Design review of a minibinder for a DUF1877 protein

The starting design is an 89-residue minibinder that lays two helices against a DUF1877 domain-containing protein from Actinacidiphila, at a site made mostly of loops.

Target sequence, possibly one domain of the protein: MSIEFTMWRISPATYAQAVAAGELGPDHVAENLRVGKEWDVLARILADGPVPVPVTGPARAVAGGEVLPEDLPDYGGTRVLSPALVREVAAQLSALGDTDIEDRYRTLDFTGSYGARNGVHTRPVEQYVAAFREVRDFYAAAAEAGDAMAVWLG

Starting binder: HHNPNLTPKEQRIQDLIDEIYDLQEDRRVFAETSGNYIDALLKRVAEAGGDDKEALKKIAKKAEKIQEKLDDFDRQIAKVKKKLAKVLA

A model of the two together, with the target as the first chain:
Amino acid sequence: MSIEFTMWRISPATYAQAVAAGELGPDHVAENLRVGKEWDVLARILADGPVPVPVTGPARAVAGGEVLPEDLPDYGGTRVLSPALVREVAAQLSALGDTDIEDRYRTLDFTGSYGARNGVHTRPVEQYVAAFREVRDFYAAAAEAGDAMAVWLG
Amino acid sequence: HHNPNLTPKEQRIQDLIDEIYDLQEDRRVFAETSGNYIDALLKRVAEAGGDDKEALKKIAKKAEKIQEKLDDFDRQIAKVKKKLAKVLA
């Protein structure tokens, strides 16, 4: 069994409706991207250390967003990022390069991260660089279109 | 983990140990994210004035469902631990 991370691009209208209703409606048409067990180690890499609460910076791509209170509660529920926040996060992700990911992979302590055992990541660096590129590119496409994002774990 | 140097029994033991570890990790993540979720909902009620009793009842119901899932994780972990104890006996 594994917990994976999913992102859905949603229109500004769908975002506004979801915030008003407290849940994402079944009729949304969305491109999605699913990241495997890399999500928690990646979030720590993006934060350049432990992910803060409240989350700031590019780690918001994974750990950010506002909870939808009427949606499913599993693993923290569905969270949404506004179009403005998506643009900000996309810019922050674009400011990072593969070498930033690689350096942090090699130097950070991953104690307590899902996908790490005894503080050591269980996957090769190439998988985290690939996951970073997928997340970065997905946010960049959403930002260019003026879209919001819905994210969840499961 | 598959290790080709393990006997079938040793592989079974390792598989059970790994299953317990994975369930414990899934439980830990579920507990942490569920706590953050409840905290976020409580903050929303507080920011709206703190007197929305219907919202607070809904949050309490969600906390009950979260506890039921934690209990289910505990039952699954206990079941696998029993299997491991039988293999080691």

Helix 1 makes most of the contacts. Its D18 and Y21 meet target R117, while E25, D26 and V29 gather around target Y114, with V29 also touching target I3 and W39. Binder F30 and T33 rest on target Y75, and Y37, L41 and R44 cover the target loop from V67 to G77. From helix 2, K58, K62 and K69 reach target E70, P69 and D74, respectively.

All structures and outcomes here are computed predictions, not measurements. Each mutant is compared with the parent, the best design so far, and its replacements carry forward only if it becomes the new parent. Residues are the binder's unless marked as the target's.

1. If E25->K and F73->M are made, binding is predicted to be poorer. K25 stays against target Y114 and adds hydrogen bonds to the backbone of target Y114 and A116. Position 73, on helix 2, only grazes target Y75 in either form. These contacts do not explain the decline.

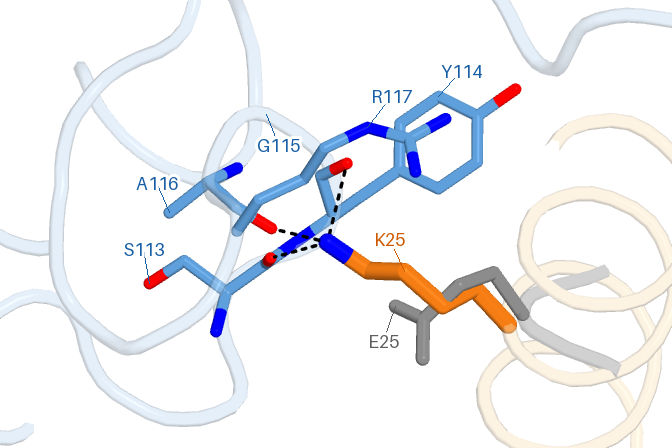
E25->K beside target Y114, A116 and R117, with the old side chain gray, the new one orange and target residues blue. In every panel, a dashed line is a polar contact in that particular model; a bond that most other predictions lack is treated as absent in the text.

2. Change: L6->K, Q24->E and N36->W. Predicted hold on the target: neither tighter nor looser. Loop position 6 and helix 1 positions 24 and 36 have no lasting contact with the target before or after, which probably explains the tolerance.

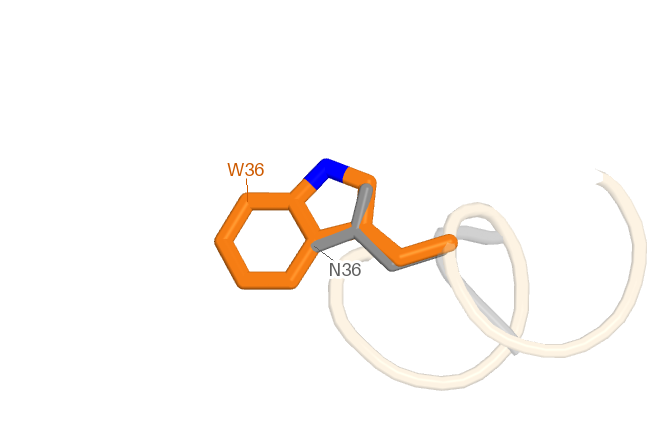
N36->W, with no target residue near enough to be drawn.

3. The binder is altered by E25->M, and its modelled grip stays about as it was. Methionine lies against target Y114 as glutamate does, suggesting that this contact needs no negative charge. Elsewhere, Y37 gains backbone hydrogen bonds to target P69 and D71, while R28 loses its bond to target G112.

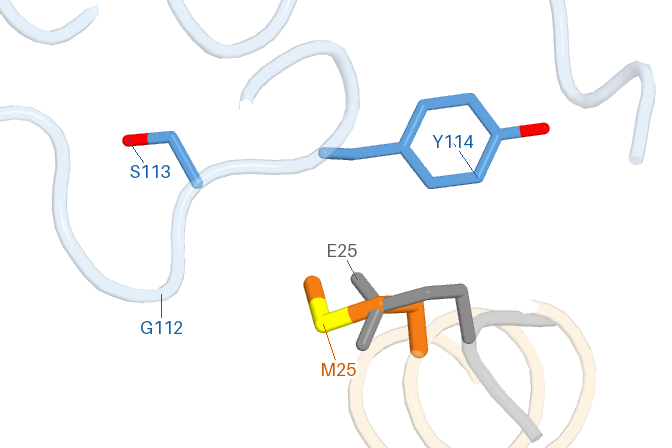
E25->M with target G112, S113 and Y114.

4. The next mutant has Y21->Q, R44->V and K62->L. Predicted affinity: greatly worsened. Q21 still touches target R117, but V44 loses arginine's packing against target P69, and L62 cannot make lysine's hydrogen bond to that proline's backbone. Releasing this loop from both helices is a plausible cause, though no replacement is tested alone.

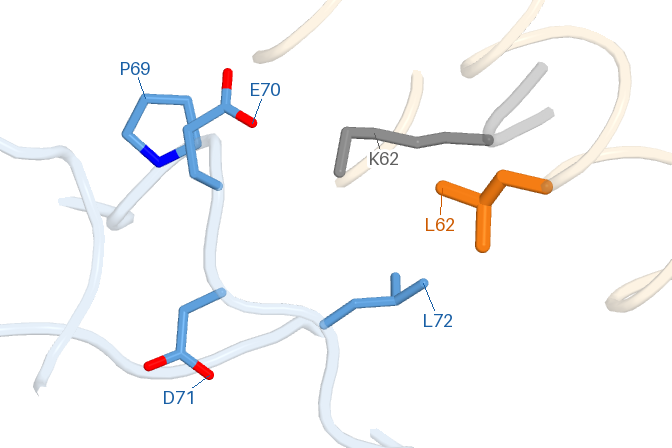
K62->L with target P69, E70, D71 and L72.

5. Carrying R28->M and L41->Y, the modelled complex appears less stable than the parent's. M28 gives up the hydrogen bond to the target G112 backbone, and Y41 meets target P69 as leucine does. Mutant 3 loses the same bond without penalty, so that loss alone is an incomplete explanation.

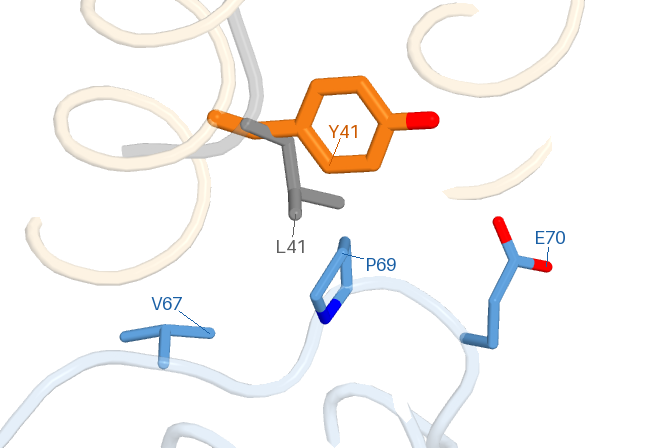
L41->Y with target V67, P69 and E70.

6. With D26->H, E32->A and K62->Q, engagement with the target is predicted to intensify. H26 keeps contact with target I3 and trades a hydrogen bond to target Y114 for one to the target M1 backbone. Q62 rests against target P73 instead of bonding to target P69, and position 32 stays off the interface. V29 also gains contact with target Y75, and A40 with target V67. Histidine may suit the target's amino terminus better than aspartate, but its share is not isolated. This mutant becomes the parent.

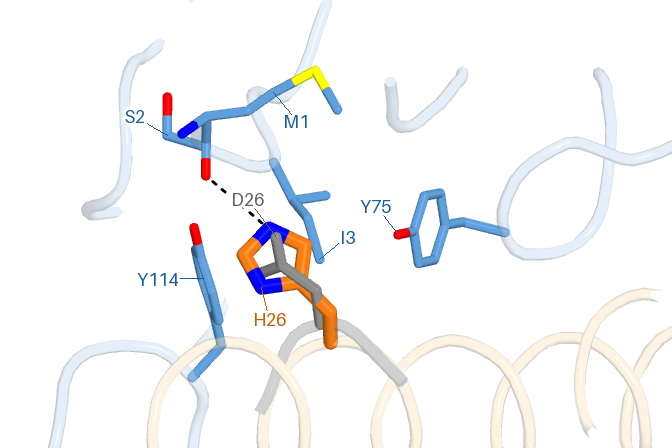
D26->H with target M1, I3, Y75 and Y114.

7. If E25->K and H26->F are made, binding is expected to be far poorer. K25 lacks the hydrogen bond that this parent's E25 makes to the target G115 backbone. F26 spreads over target M1, S2, I3 and Y114 but cannot keep histidine's backbone bond. The added packing apparently fails to compensate, and E25->K, shared with mutant 1, may itself be a liability.

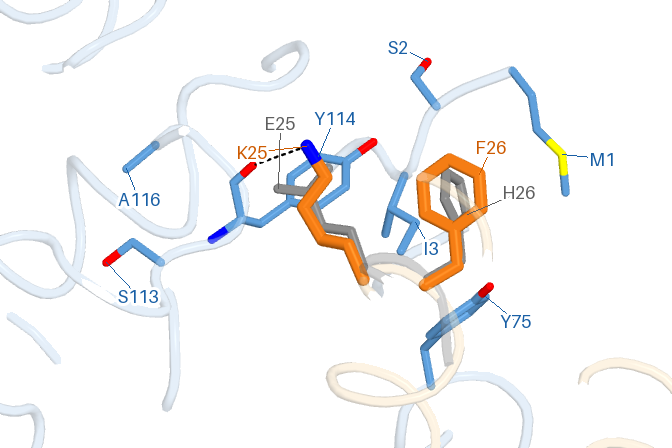
H26->F and E25->K with target M1, S2, I3 and Y114.

8. Change: Y37->F and R44->Q. Computed hold on the target: about the same. F37 loses the hydroxyl's bond to the target D71 backbone yet still covers target V67, P73 and G76. Q44 leaves target P69 but keeps a backbone bond to target V67. Packing seems to matter more than the hydroxyl at position 37.

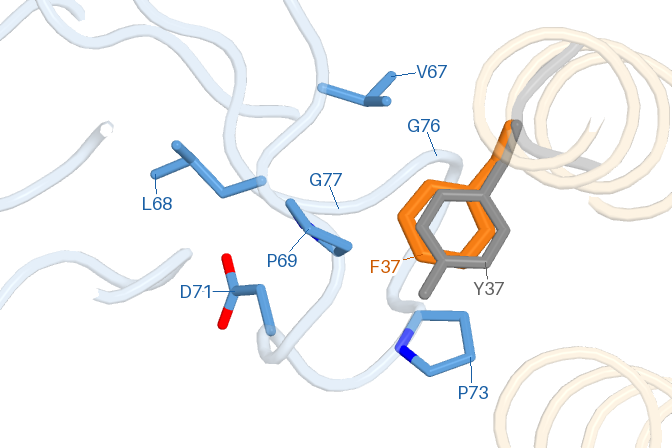
Y37->F with target V67, D71, P73 and G76.

9. The binder is altered by Y21->D and H26->L, leaving its predicted grip much as it was. D21 loses tyrosine's bond to the target A116 backbone and most of its contact with target R117, whose salt bridge to D18 also disappears. L26 exchanges histidine's hydrogen bond for wider packing across target M1, S2, I3 and Y114. Gains at one position may offset losses at the other.

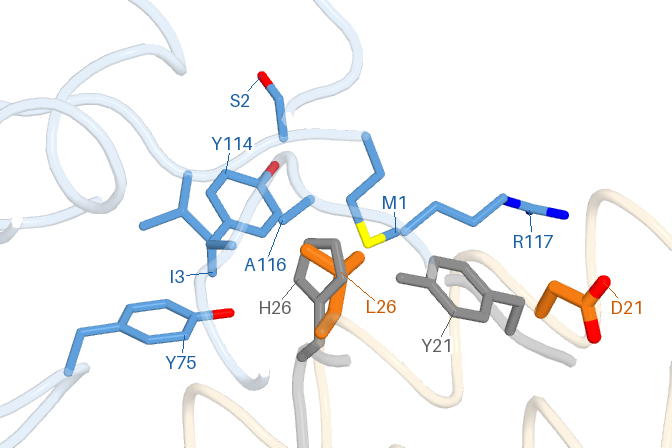
H26->L and Y21->D with target M1, I3, Y114 and R117.

10. This mutant has H26->I, V29->E and Q62->L. Predicted affinity: greatly worsened. The binder cannot be placed reliably, so its new contacts are unknown. In the parent, V29 nestles among target I3, W39, Y75 and Y114, where burying a carboxylate would probably be costly. The other replacements, next to target M1 and P73 in the parent, may also contribute.

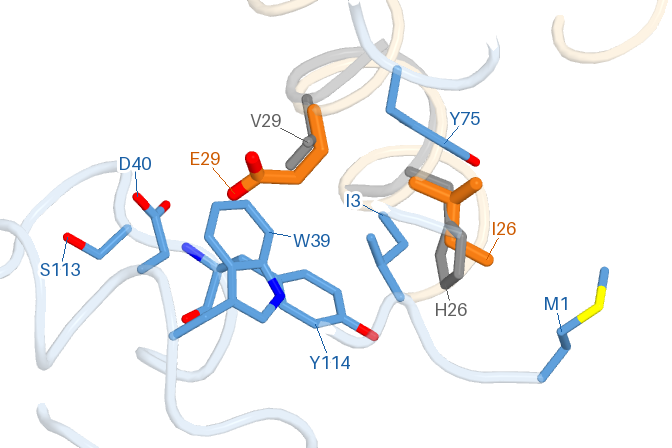
H26->I and V29->E laid onto the parent's pose, with target I3, W39, Y75 and Y114.

11. Carrying E25->P, H26->S and A40->S, the computed complex appears less stable than the parent's. P25 and S40 keep touching target Y114 and V67, respectively, but the backbone bonds to target G115 and M1 are gone, and the small S26 scarcely reaches target I3. Proline may also strain helix 1.

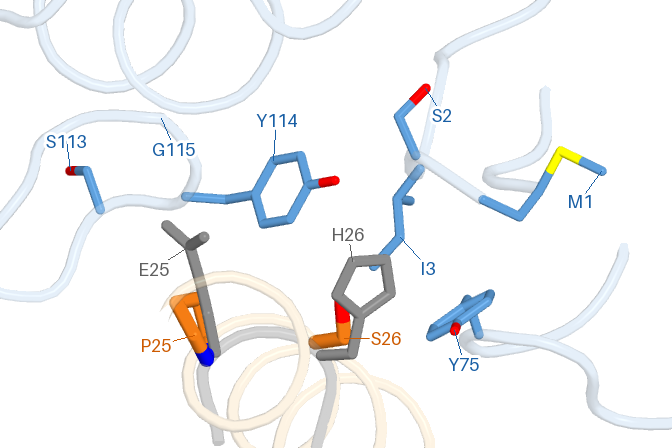
H26->S and E25->P with target M1, I3, Y114 and G115.

12. With Q14->E and Y21->L, engagement is expected to intensify. Position 14 stays clear of the target, while L21 keeps the packing against target R117 and drops the bond to target A116. Farther along, Y37 bonds to the target L68 backbone and L41 reaches target V67. Leucine may fit the nonpolar stem of target R117 well, though these distant shifts or the new charge could also matter. This mutant becomes the parent.

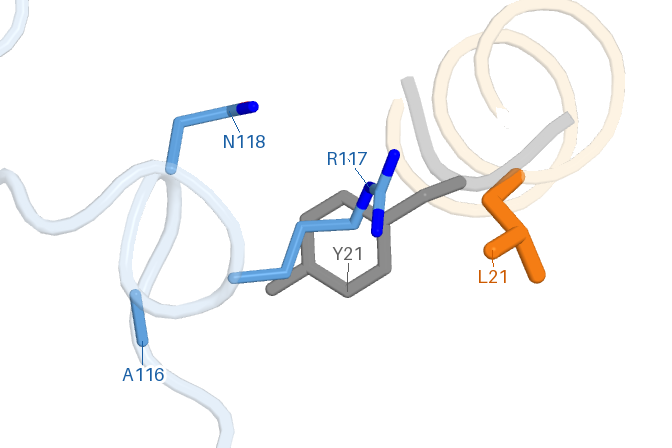
Y21->L with target A116, R117 and N118.

13. If F30->H is made, binding is predicted to be better. Histidine keeps phenylalanine's contacts with target D74 and Y75 and adds a hydrogen bond to the latter's backbone. One turn away, T33 gains bonds to the backbone of target Y75 and G76. This replacement earns the credit alone, probably because a polar ring can both pack and satisfy exposed loop backbone. This mutant becomes the parent.

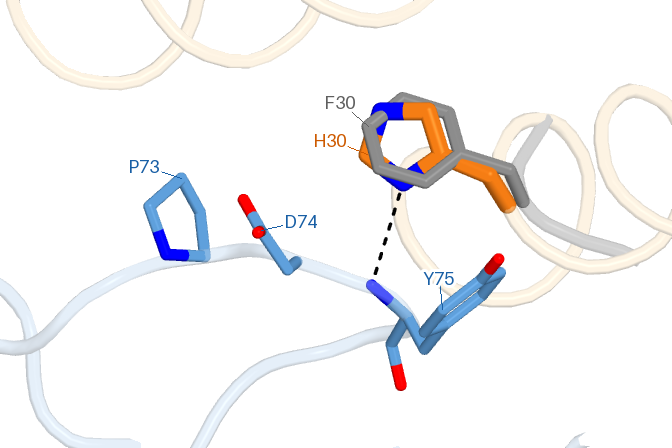
F30->H with target P73, D74 and Y75.

14. Change: N36->H and K58->V. Modelled hold on the target: neither tighter nor looser. Position 36 touches target V53 with either side chain. V58 loses the salt bridge to target E70 but lies against target P69 and E70, so packing can apparently stand in for this charge pair.

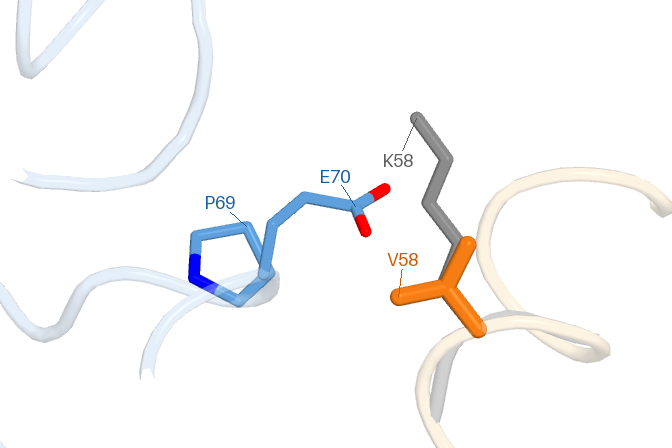
K58->V with target P69 and E70.

15. The binder is altered by N36->V and Y37->L, and its expected grip is roughly unchanged. V36 still meets target V53. L37 loses tyrosine's packing and hydrogen bond with target L68 but retains target V67, P73 and G76, suggesting that this patch does not require an aromatic ring.

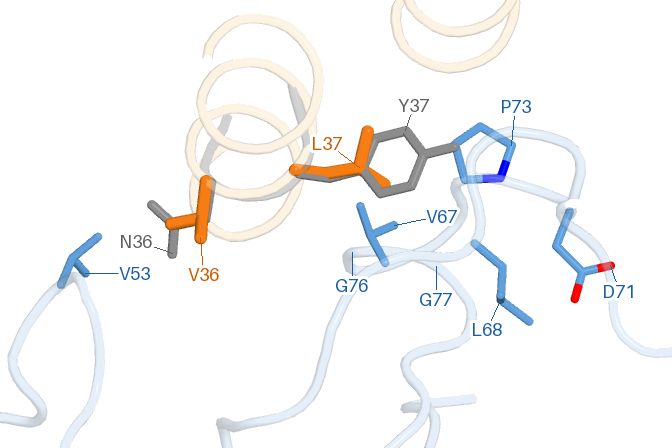
Y37->L and N36->V with target V53, V67, P73 and G76.

16. This mutant has L21->M, S34->E and A40->K. Predicted affinity: greatly worsened. No trustworthy bound arrangement emerges. In the parent, L21 meets target R117, S34 skirts target P73, Y75 and G76, and A40 touches target V67. Long, charged side chains at the two small positions may crowd the loop, and E34 may repel target D74.

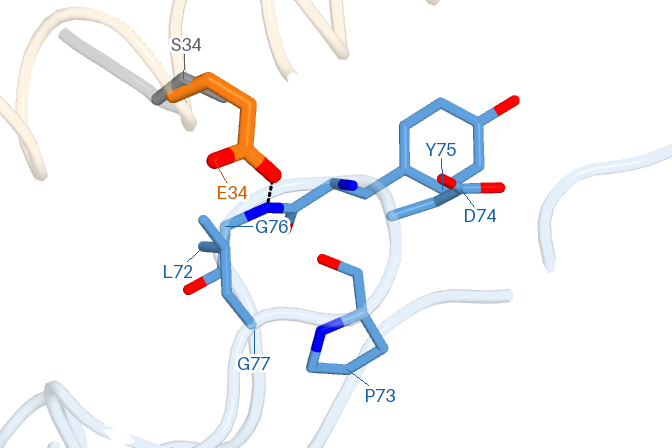
S34->E with target P73, D74, Y75 and G76.

17. Carrying D18->L, L21->E and A40->V, the modelled complex appears less stable than the parent's. L18 leaves target R117, and E21 takes over the salt bridge in place of leucine's packing. V40, though larger than alanine, only brushes target V67. The relocated charge pair apparently does not make up for the lost contacts.

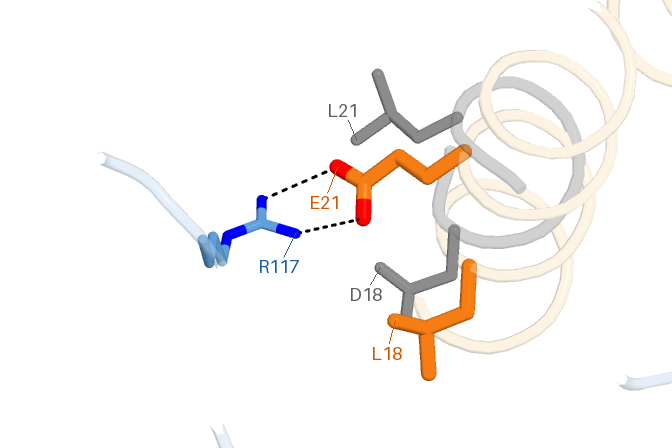
L21->E and D18->L with target R117.

18. With H26->V and H30->L, engagement is predicted to fade sharply. V26 touches target M1, I3 and Y75, and L30 keeps target Y75 while losing target D74, but neither side chain can make histidine's backbone bond. The bond from T33 to target Y75 and the salt bridge from D18 to target R117 also go. Since position 26 accepts leucine in mutant 9, losing H30 may be the larger cost, although valine could simply fit worse.

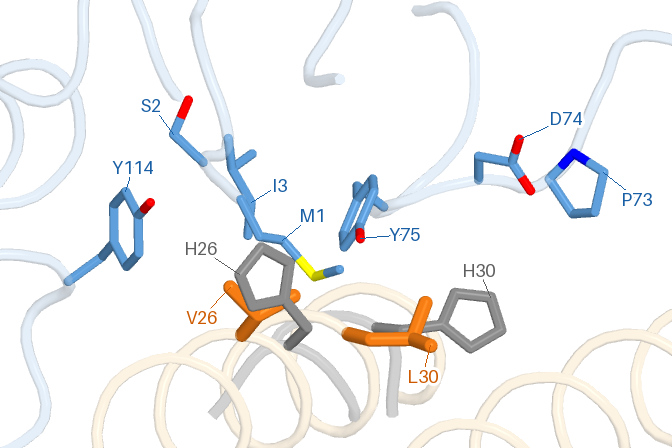
H26->V and H30->L with target M1, I3, D74 and Y75.

The best design is mutant 13, which carries Q14->E, Y21->L, D26->H, F30->H, E32->A and K62->Q. It is predicted to bind far better than the starting design, and its interface is modelled with confidence.

Final binder: HHNPNLTPKEQRIEDLIDEILDLQEHRRVHAATSGNYIDALLKRVAEAGGDDKEALKKIAKQAEKIQEKLDDFDRQIAKVKKKLAKVLA

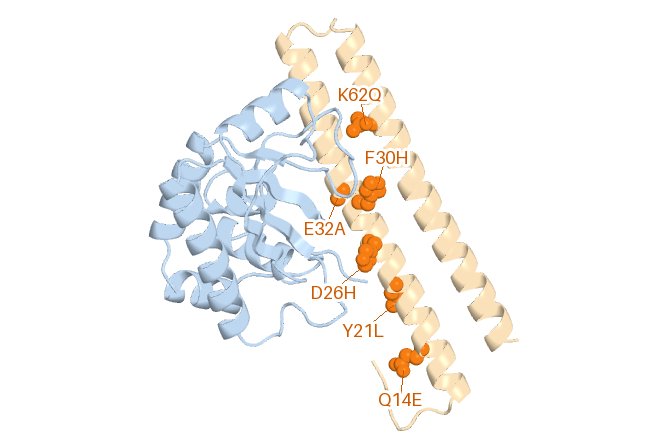
The whole final complex, with the target pale blue, the binder pale orange and side chains that differ from the start as orange spheres.

The predictions favor a helix 1 that combines packing with hydrogen bonds to the target's loop backbone. At its center, nonpolar V29 sits among target I3, W39, Y75 and Y114. H30, the best-supported single choice, bonds alongside T33 to the loop at target Y75 and G76. H26 bonds to target M1, though leucine is tolerated there in one combination.

Around this center, the predictions favor an acid at 18 and leucine at 21 for target R117, and glutamate or methionine at 25 for target Y114. The target loop from V67 to G76 suits a sizeable hydrophobic residue at 37, small residues at 34 and 40, and long hydrogen-bonding side chains at 44 and 62. Positions 36 and 58 appear permissive.

The predictions argue against charge at 29, long charged residues at 34 and 40, lysine or proline at 25, nonpolar residues at 44 and 62, and making both 26 and 30 aliphatic. Each of these cautions comes from mutants with several replacements, so the blame on any one position remains an inference.